Scientist: Which surface of the target, a monoterpene epsilon-lactone hydrolase from Pseudomonadota, does this minibinder cover?
The target sequence is MPAALVLRSPQVDLTESGDSFQVNQWVDLMLPLSLMANHRLYAAGADLRHPYLSPLFGDFDGFPPTFLQSGTRDVLLSNTVRLHRRLLDAGVQAELHVFEAMPHGGFGGAPEDEALAMEIGRFMHARLRL
The starting binder is SRTFRLRDRDPETGRIVDVFAREITPNGLTLDLTFSDGSRNFLEVWVDEDEDRVVIVQDSKRGPITLALLRFLLSPVFDEIIRRIIREFQ

Co-folded model of the target and the binder:
Amino acid sequence: MPAALVLRSPQVDLTESGDSFQVNQWVDLMLPLSLMANHRLYAAGADLRHPYLSPLFGDFDGFPPTFLQSGTRDVLLSNTVRLHRRLLDAGVQAELHVFEAMPHGGFGGAPEDEALAMEIGRFMHARLRL
Amino acid sequence: SRTFRLRDRDPETGRIVDVFAREITPNGLTLDLTFSDGSRNFLEVWVDEDEDRVVIVQDSKRGPITLALLRFLLSPVFDEIIRRIIREFQ
């Protein structure tokens, strides 16, 4: 069992049902407008809401401490904030870090990217004795 | 560049997992996971040398997070894989 998980802009729901997938489609320059063709190929005809394919709809009991990151311009923002709620409802220790104006994958060297790295470092240091 | 490769069985799904570890240091490594169903993931693993603890870092640019992946990462099989890699490069 790992001591913690760090999930950077996690994709945990292949249905594209979250609000941010529509709201951020024209401001997230790092991801395509829709990944649905890829999701259906991956699923091979299976139900995209099945927890095997979209763990957002699964069970999170016993998860280790989890760090979650997204940005206000990320199409996967809804994946992250909905996962955070599911983790909290399961009694998991979870931190949610959402950065102003950040698209999927970050800014590539801006102060916000440095702040994210510092917060990840703080979180990991609390779980590892380096 | 220090690398290591192994193949093991994922107990949650019965899938074969090909584990390609790279950038191996006393404090961590990167993993490229390829499962027999064709799915892939890429992880950073950070390691506590004194207490054998790990933190897993995943970025969705490297693939979606499935329940099968999460169950594998939280399994004793994954813990043993990490220990085998670390021992190989002690």

Colleague: It covers the target's N-terminal strand, the adjoining loops and part of the C-terminal helix. The binder's fifth strand pairs with that target strand, backbone to backbone. All structures and effects on binding here are a model's predictions, with no experiment behind them.

Scientist: What does Val54→Tyr do in the binder's pairing strand?

Colleague: It is superior by the score and becomes the working design. Like valine, tyrosine touches target Pro2 and hydrogen-bonds through its backbone to Ala3, but it also reaches Met1. The ring plausibly covers more of this nonpolar tip.

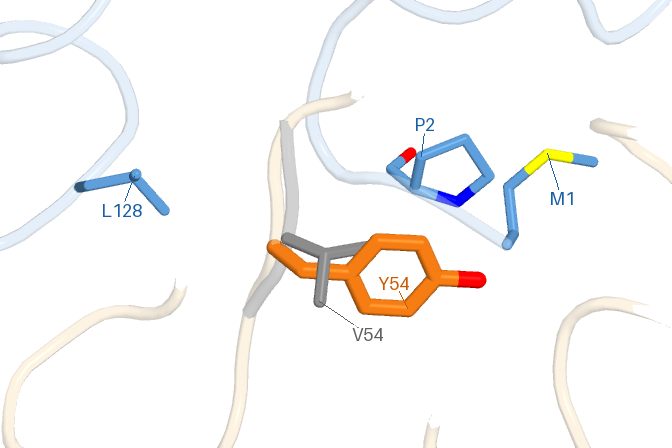
Val54→Tyr near target Met1, Pro2 and Leu128, with the old side chain gray, the new one orange and target residues blue. Only one of the repeated predictions is pictured each time, with dashes for its possible hydrogen bonds; the discussion ignores those that don't recur across predictions.

Scientist: And Arg53→Tyr next door?

Colleague: That is inferior to the working design by the score. Arginine touched target Ala3 and bonded to the Arg127 backbone. Tyr53 takes over target Met1 and Pro2, while binder Tyr54 moves to Ala4, Met124 and Leu128. Binder Trp46 loses target Met124, so perhaps the displaced ring fits poorly there.

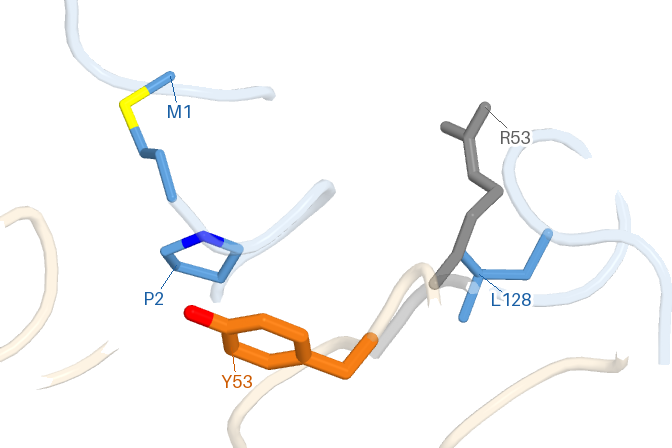
Arg53→Tyr near target Met1, Pro2 and Leu128, with the old binder overlaid on the new pose.

Scientist: What about Arg53→Tyr/Tyr54→Val/Lys61→Pro?

Colleague: This mutant is predicted to be beneficial and replaces the working design. The pose shifts, with Tyr53 covering target Met1 and Pro2, and Val54 moving from that tip to target Ala4, Met124 and Leu128. Compact valine may suit this hydrophobic patch better than tyrosine. Loop residue Pro61 gives up lysine's contact with target Gly105, and its share of the gain cannot be separated.

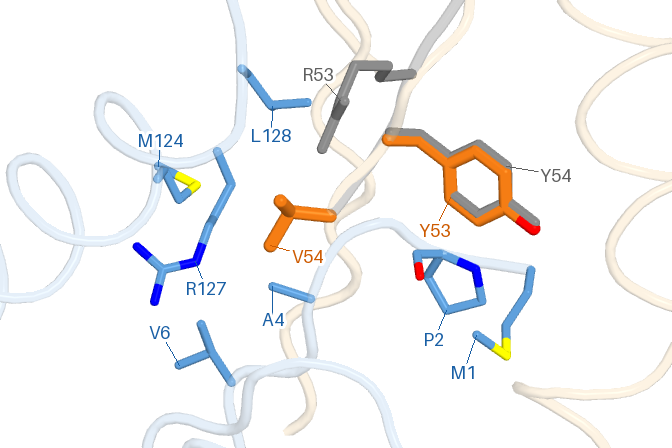
Tyr54→Val and Arg53→Tyr near target Met1, Pro2, Ala4, Met124 and Leu128, with the old binder overlaid on the new pose.

Scientist: How does Tyr53→Pro/Gln58→Ile/Arg71→Ala compare?

Colleague: It is far inferior by the score. Pro53 only grazes the target's tip and lacks the backbone NH used in strand pairing. Further along the strand, Ile58 loses glutamine's hydrogen bond to target Arg8. In the binder's first helix, Ala71 loses arginine's bond to the backbone of target Asp59. Any of these could contribute.

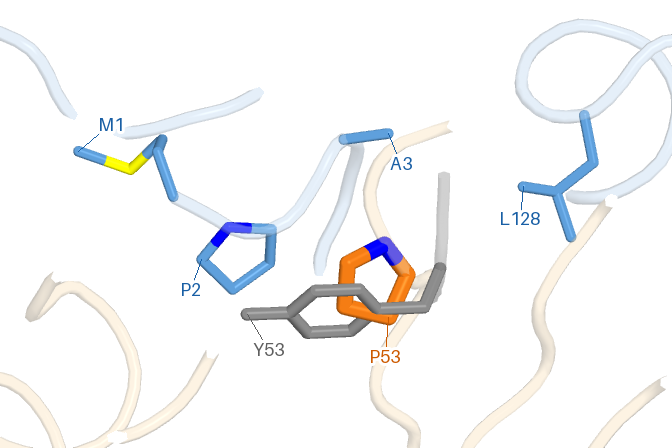
Tyr53→Pro near target Met1, Pro2 and Ala3.

Scientist: What happens with Tyr53→Arg alone?

Colleague: The reversal is predicted to be deleterious. Arginine keeps target Pro2 and the Ala3 backbone bond but loses Met1, and binder Gln58's bond to target Arg8 also goes. This suggests that the ring helps seat the strand.

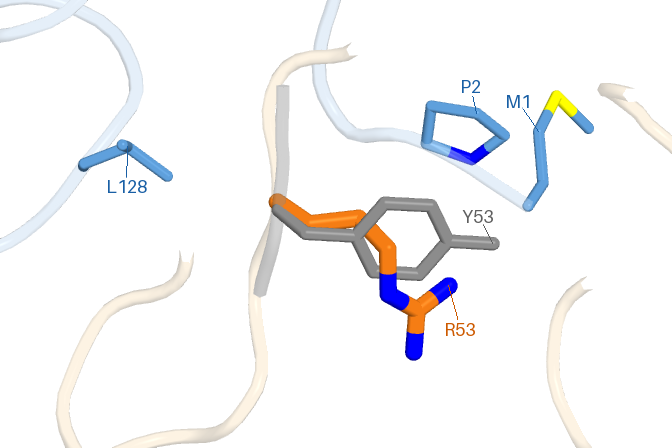
Tyr53→Arg near target Met1, Pro2 and Leu128.

Scientist: And Tyr53→Val/Arg62→Trp/Arg71→Leu?

Colleague: By the score, it is inferior. Trp62, at a previously unengaged loop position, reaches target Leu35, Asn38 and Tyr42. However, Val53 keeps only the backbone bond to target Ala3, and Leu71 drops the bond to target Asp59. The new contacts apparently do not compensate.

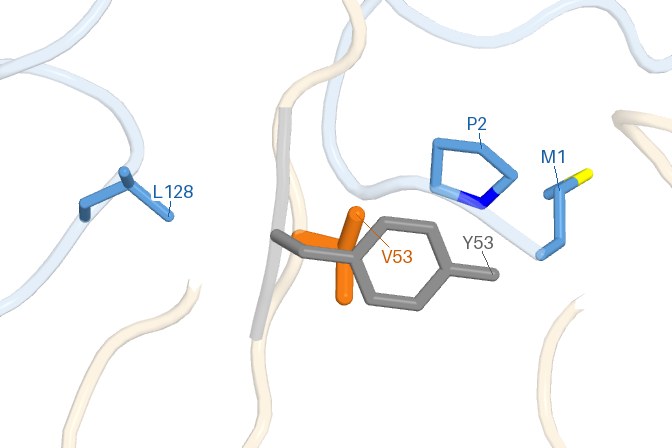
Tyr53→Val near target Met1, Pro2 and Leu128.

Scientist: What does Gln58→Leu do?

Colleague: It is predicted to be strongly deleterious. Glutamine lay against target Arg8 and hydrogen-bonded to it, whereas leucine's side chain cannot accept such a bond. That loss is a plausible cause, but the mutant's placement is too uncertain to read new contacts.

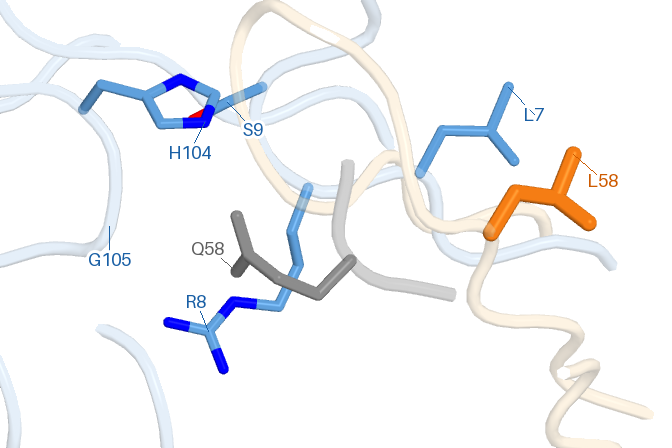
Gln58→Leu near target Leu7, Arg8 and Ser9, with the mutant overlaid on the earlier pose.

Scientist: How about Asp59→Asn/Leu70→Phe/Arg71→Tyr?

Colleague: The combination is inferior by the score, and the pose shifts. Binder Asp59, just past the strand, made backbone bonds to target Arg8 and His104 and touched Ser9 and Leu76. Asparagine only brushes that area. On the helix, Phe70 keeps target Leu7 and Phe63 and adds Val12, Pro55 and Leu83, while Tyr71 keeps its bond and adds target Pro51 and Tyr52. These gains may come at the expense of the loop's fit.

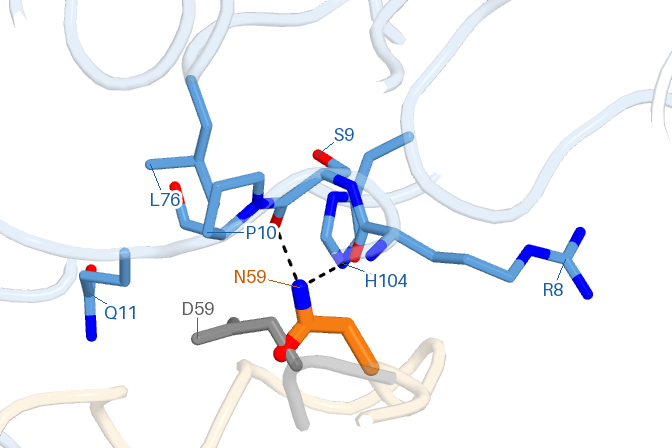
Asp59→Asn near target Arg8, Ser9, Leu76 and His104.

Scientist: And Val57→Ile/Asp59→Phe/Arg71→Phe?

Colleague: These edits together are predicted to be deleterious. Ile57 preserves the strand bonds to target Val6 and Arg8 and adds Leu7. Phe59 rests against target Arg8 and His104 without aspartate's backbone bonds, and Phe71 loses the bond to target Asp59. Nonpolar contact may be a poor substitute for these polar links.

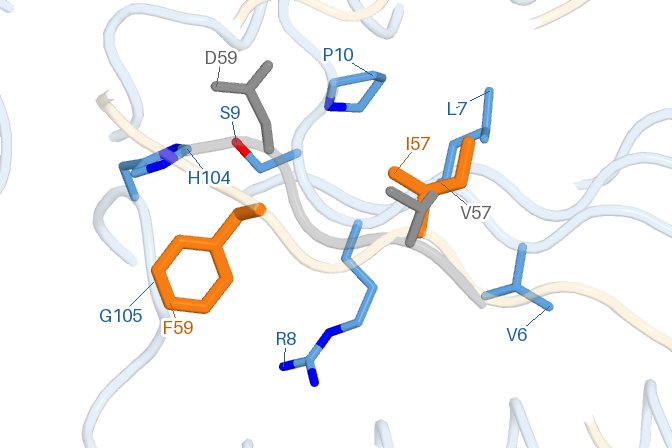
Asp59→Phe and Val57→Ile near target Val6, Leu7, Arg8 and His104.

Scientist: What about Leu67→Arg in the binder's first helix?

Colleague: It is predicted to be neutral, so the working design stays. Leucine had no lasting contact. Arginine touches target Val12, bonds to the Ser54 backbone and forms a salt bridge with target Asp59. The contacts do not explain why this brings no gain.

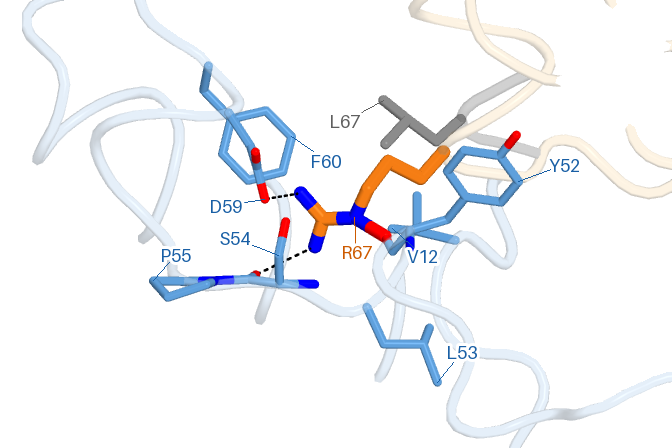
Leu67→Arg near target Val12, Ser54 and Asp59.

Scientist: How does Asp52→Ile/Tyr53→Lys/Gly63→Ile fare?

Colleague: The score rates it far inferior. Ile52, replacing an aspartate that hardly touched the target, takes over target Pro2. Lys53 moves toward target Ala4 and Leu128, and binder Val54 loses Ala4, suggesting that the strand has slipped. Loop residue Ile63 adds only glancing contact.

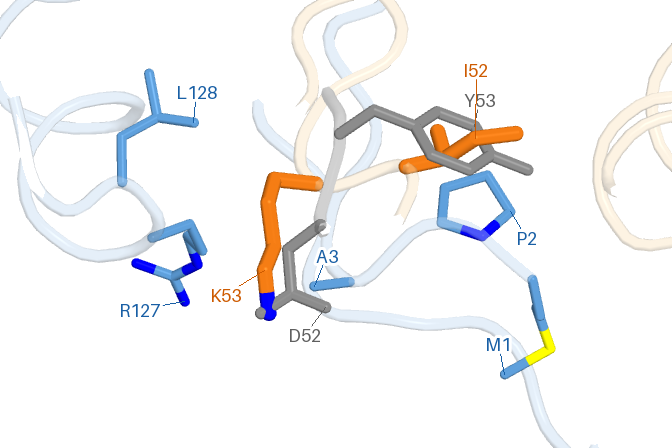
Tyr53→Lys and Asp52→Ile near target Pro2, Ala3 and Leu128.

Scientist: And Ile56→Leu, in the middle of the pairing strand?

Colleague: That is predicted to be deleterious. Both side chains touch target Val6 and Met124, but with leucine, binder Asp59 loses its backbone bonds to target Arg8 and His104. Isoleucine branches close to the backbone, which favors strands and may help position the following loop.

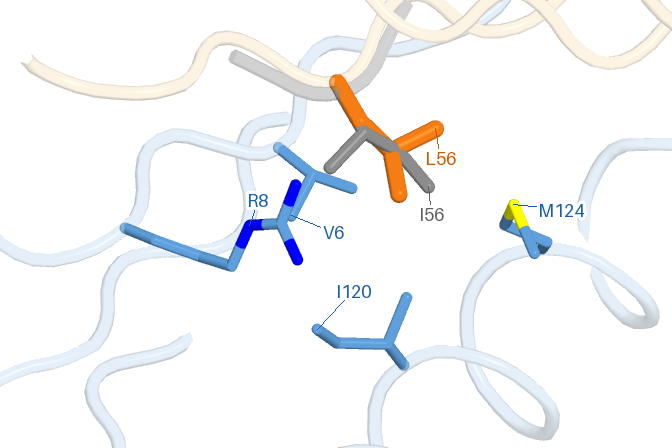
Ile56→Leu near target Val6, Ile120 and Met124.

Scientist: What comes of Tyr53→Arg/Gln58→Lys/Asp59→Glu?

Colleague: It is inferior by the score. Arg53 no longer covers the target's tip, Lys58 loses target Arg8, and Glu59 retains only a contact with target His104. Lysine may be repelled by that arginine, but Tyr53→Arg is unfavorable alone, so the other edits' effects are unclear.

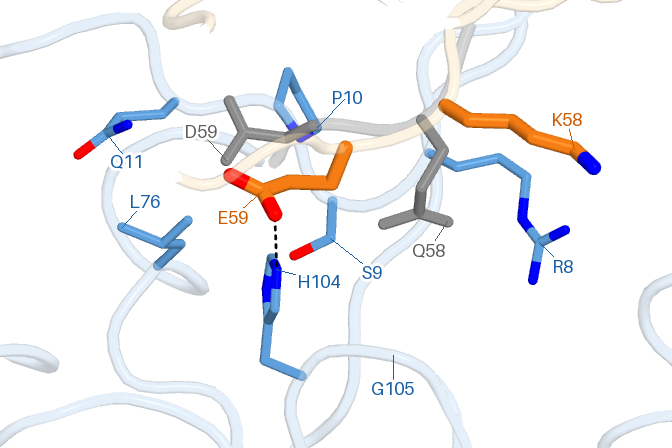
Asp59→Glu and Gln58→Lys near target Arg8, Ser9 and His104.

Scientist: What does Asp48→Tyr do in the binder's fourth strand?

Colleague: The prediction is deleterious. Aspartate touched target Leu128 and Arg129 and bonded to the latter's backbone. Tyrosine keeps only Leu128, and binder Asp50 loses its salt bridge to target Arg129. A small acidic residue seems better suited to this positively charged tail.

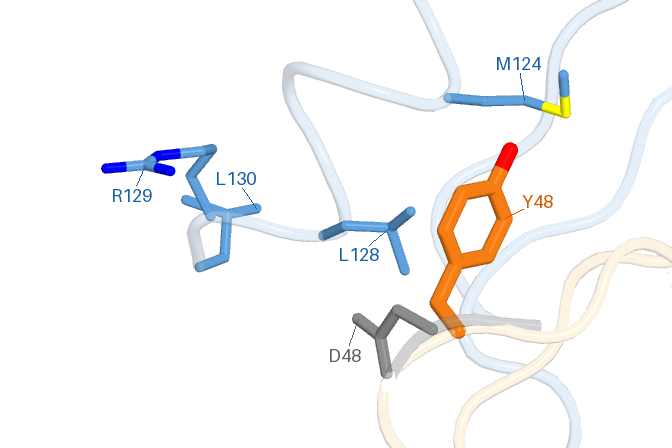
Asp48→Tyr near target Leu128 and Arg129.

Scientist: And Ala68→Ser?

Colleague: It is level with the working design by the score and is not kept. Neither residue at this helix position has a steady target contact.

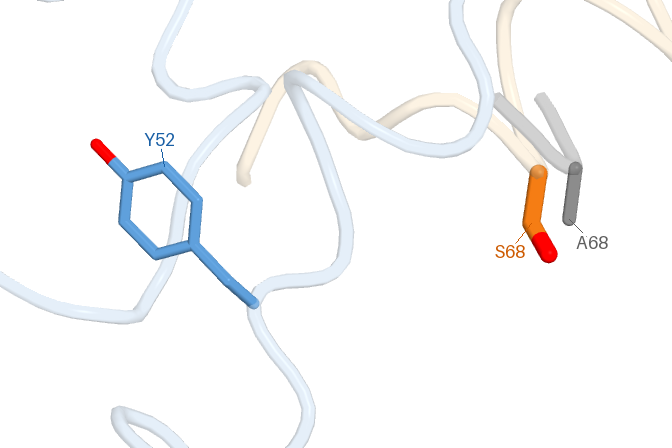
Ala68→Ser with target Tyr52.

Scientist: What about Glu12→Asp?

Colleague: This too is predicted to be neutral and is left out. The edit preserves the charge at a loop position that does not engage the target.

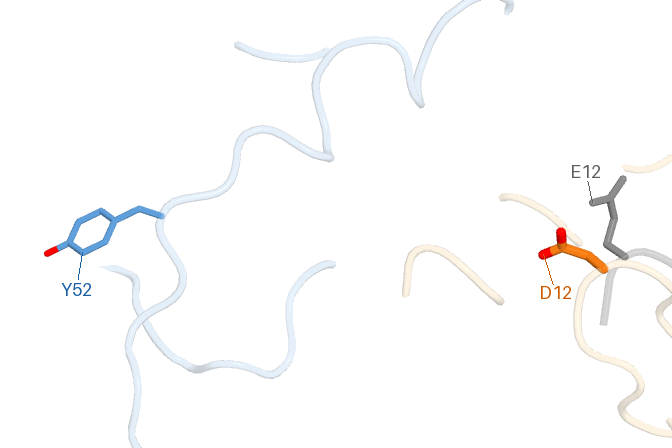
Glu12→Asp with target Tyr52.

Scientist: And Ser39→Ile?

Colleague: The score is about unchanged, so serine stays. This fourth-strand position touched target Tyr42 in the starting binder, but now neither side chain holds a contact.

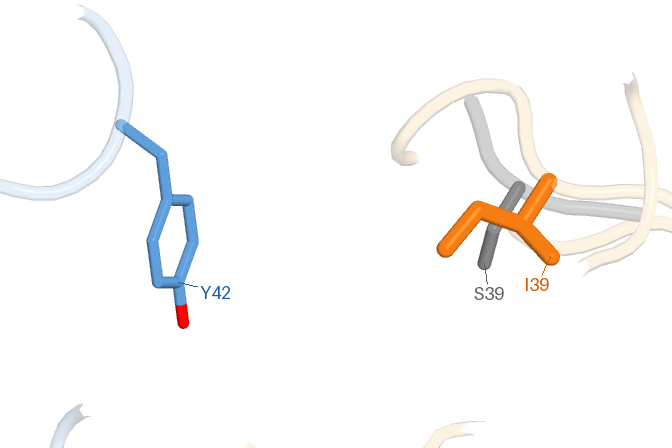
Ser39→Ile with target Tyr42.

Scientist: How does Asp48→Phe/Pro61→Ser/Pro64→Val compare?

Colleague: A large deleterious effect is predicted. Phe48 spreads over target Met124, His125, Leu128 and Leu130 but loses Arg129, as does binder Asp50. Ser61 makes only faint contacts, and Val64 trades target Gln11 for Leu14. The lost links to target Arg129 echo Asp48→Tyr, though removing two prolines could also loosen the loop.

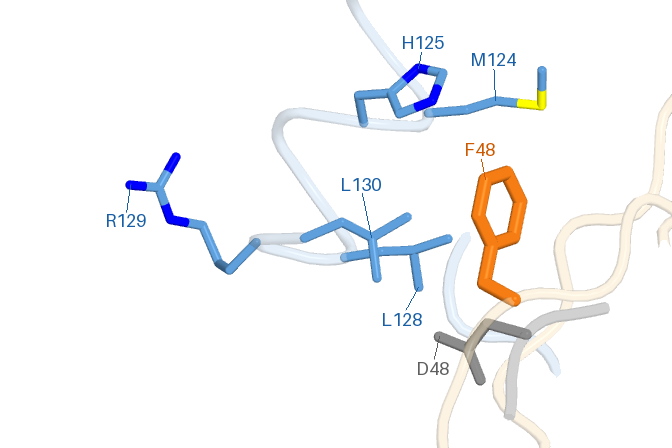
Asp48→Phe near target Met124, His125, Leu128, Arg129 and Leu130.

Scientist: And Gly63→Val/Leu67→Phe/Leu74→Glu?

Colleague: This mutant is inferior by the score. Val63 scarcely reaches target Gln11, while Phe67 gains target Pro51, Tyr52, Pro55 and Gly58. Helix residue Leu74 sat among target Met1, Pro2, Leu5, Phe63 and Pro64, and glutamate keeps only Met1. A charge in that hydrophobic cluster is a likely cost, though it is not tested alone.

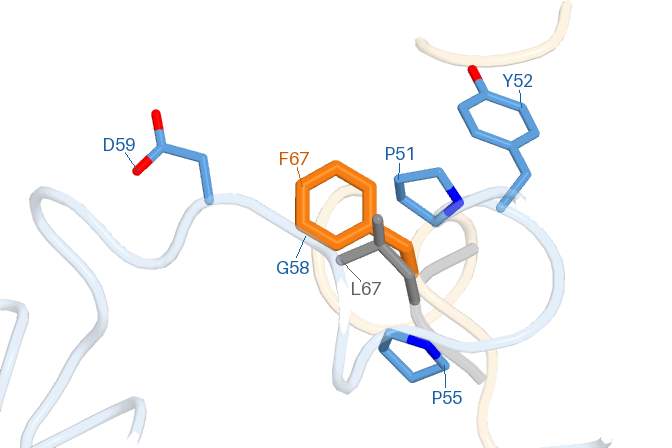
Leu67→Phe near target Pro51, Tyr52, Pro55 and Gly58.

Scientist: Which design is best overall?

Colleague: The working design, which differs from the start by Arg53→Tyr/Lys61→Pro. It is far superior to the start by the score, and its interface is predicted with confidence.
Its sequence is SRTFRLRDRDPETGRIVDVFAREITPNGLTLDLTFSDGSRNFLEVWVDEDEDYVVIVQDSPRGPITLALLRFLLSPVFDEIIRRIIREFQ

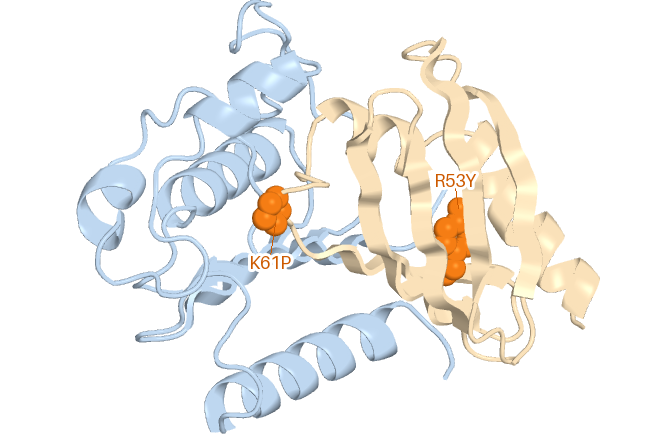
The final complex, with the target pale blue, the binder pale orange and side chains that differ from the start as orange spheres.

Scientist: So what does this target want from a binder?

Colleague: The predictions favor a strand paired with target Ala3 through Arg8. On the binder, they favor an aromatic ring at 53 over target Met1 and Pro2, with branched hydrophobic Val54 and Ile56 against target Met124. Polar residues flank these: Gln58 and Asp59 near target Arg8 and His104, and acidic Asp48 and Asp50 at target Arg129. From the binder's helix, nonpolar Leu70 and Leu74 cover target Phe63, and Arg71 bonds to the target backbone. The evidence for binder positions 59, 71 and 74 comes only from combined edits, and the neighbors of these anchors are mostly untested.

The predictions argue against tyrosines at both binder positions 53 and 54, leucine at 56 or 58, a ring at 48 and, less certainly, a charge at 74. Extra peripheral contacts bring no evident gain, especially when the strand pairing or its polar anchors are disturbed.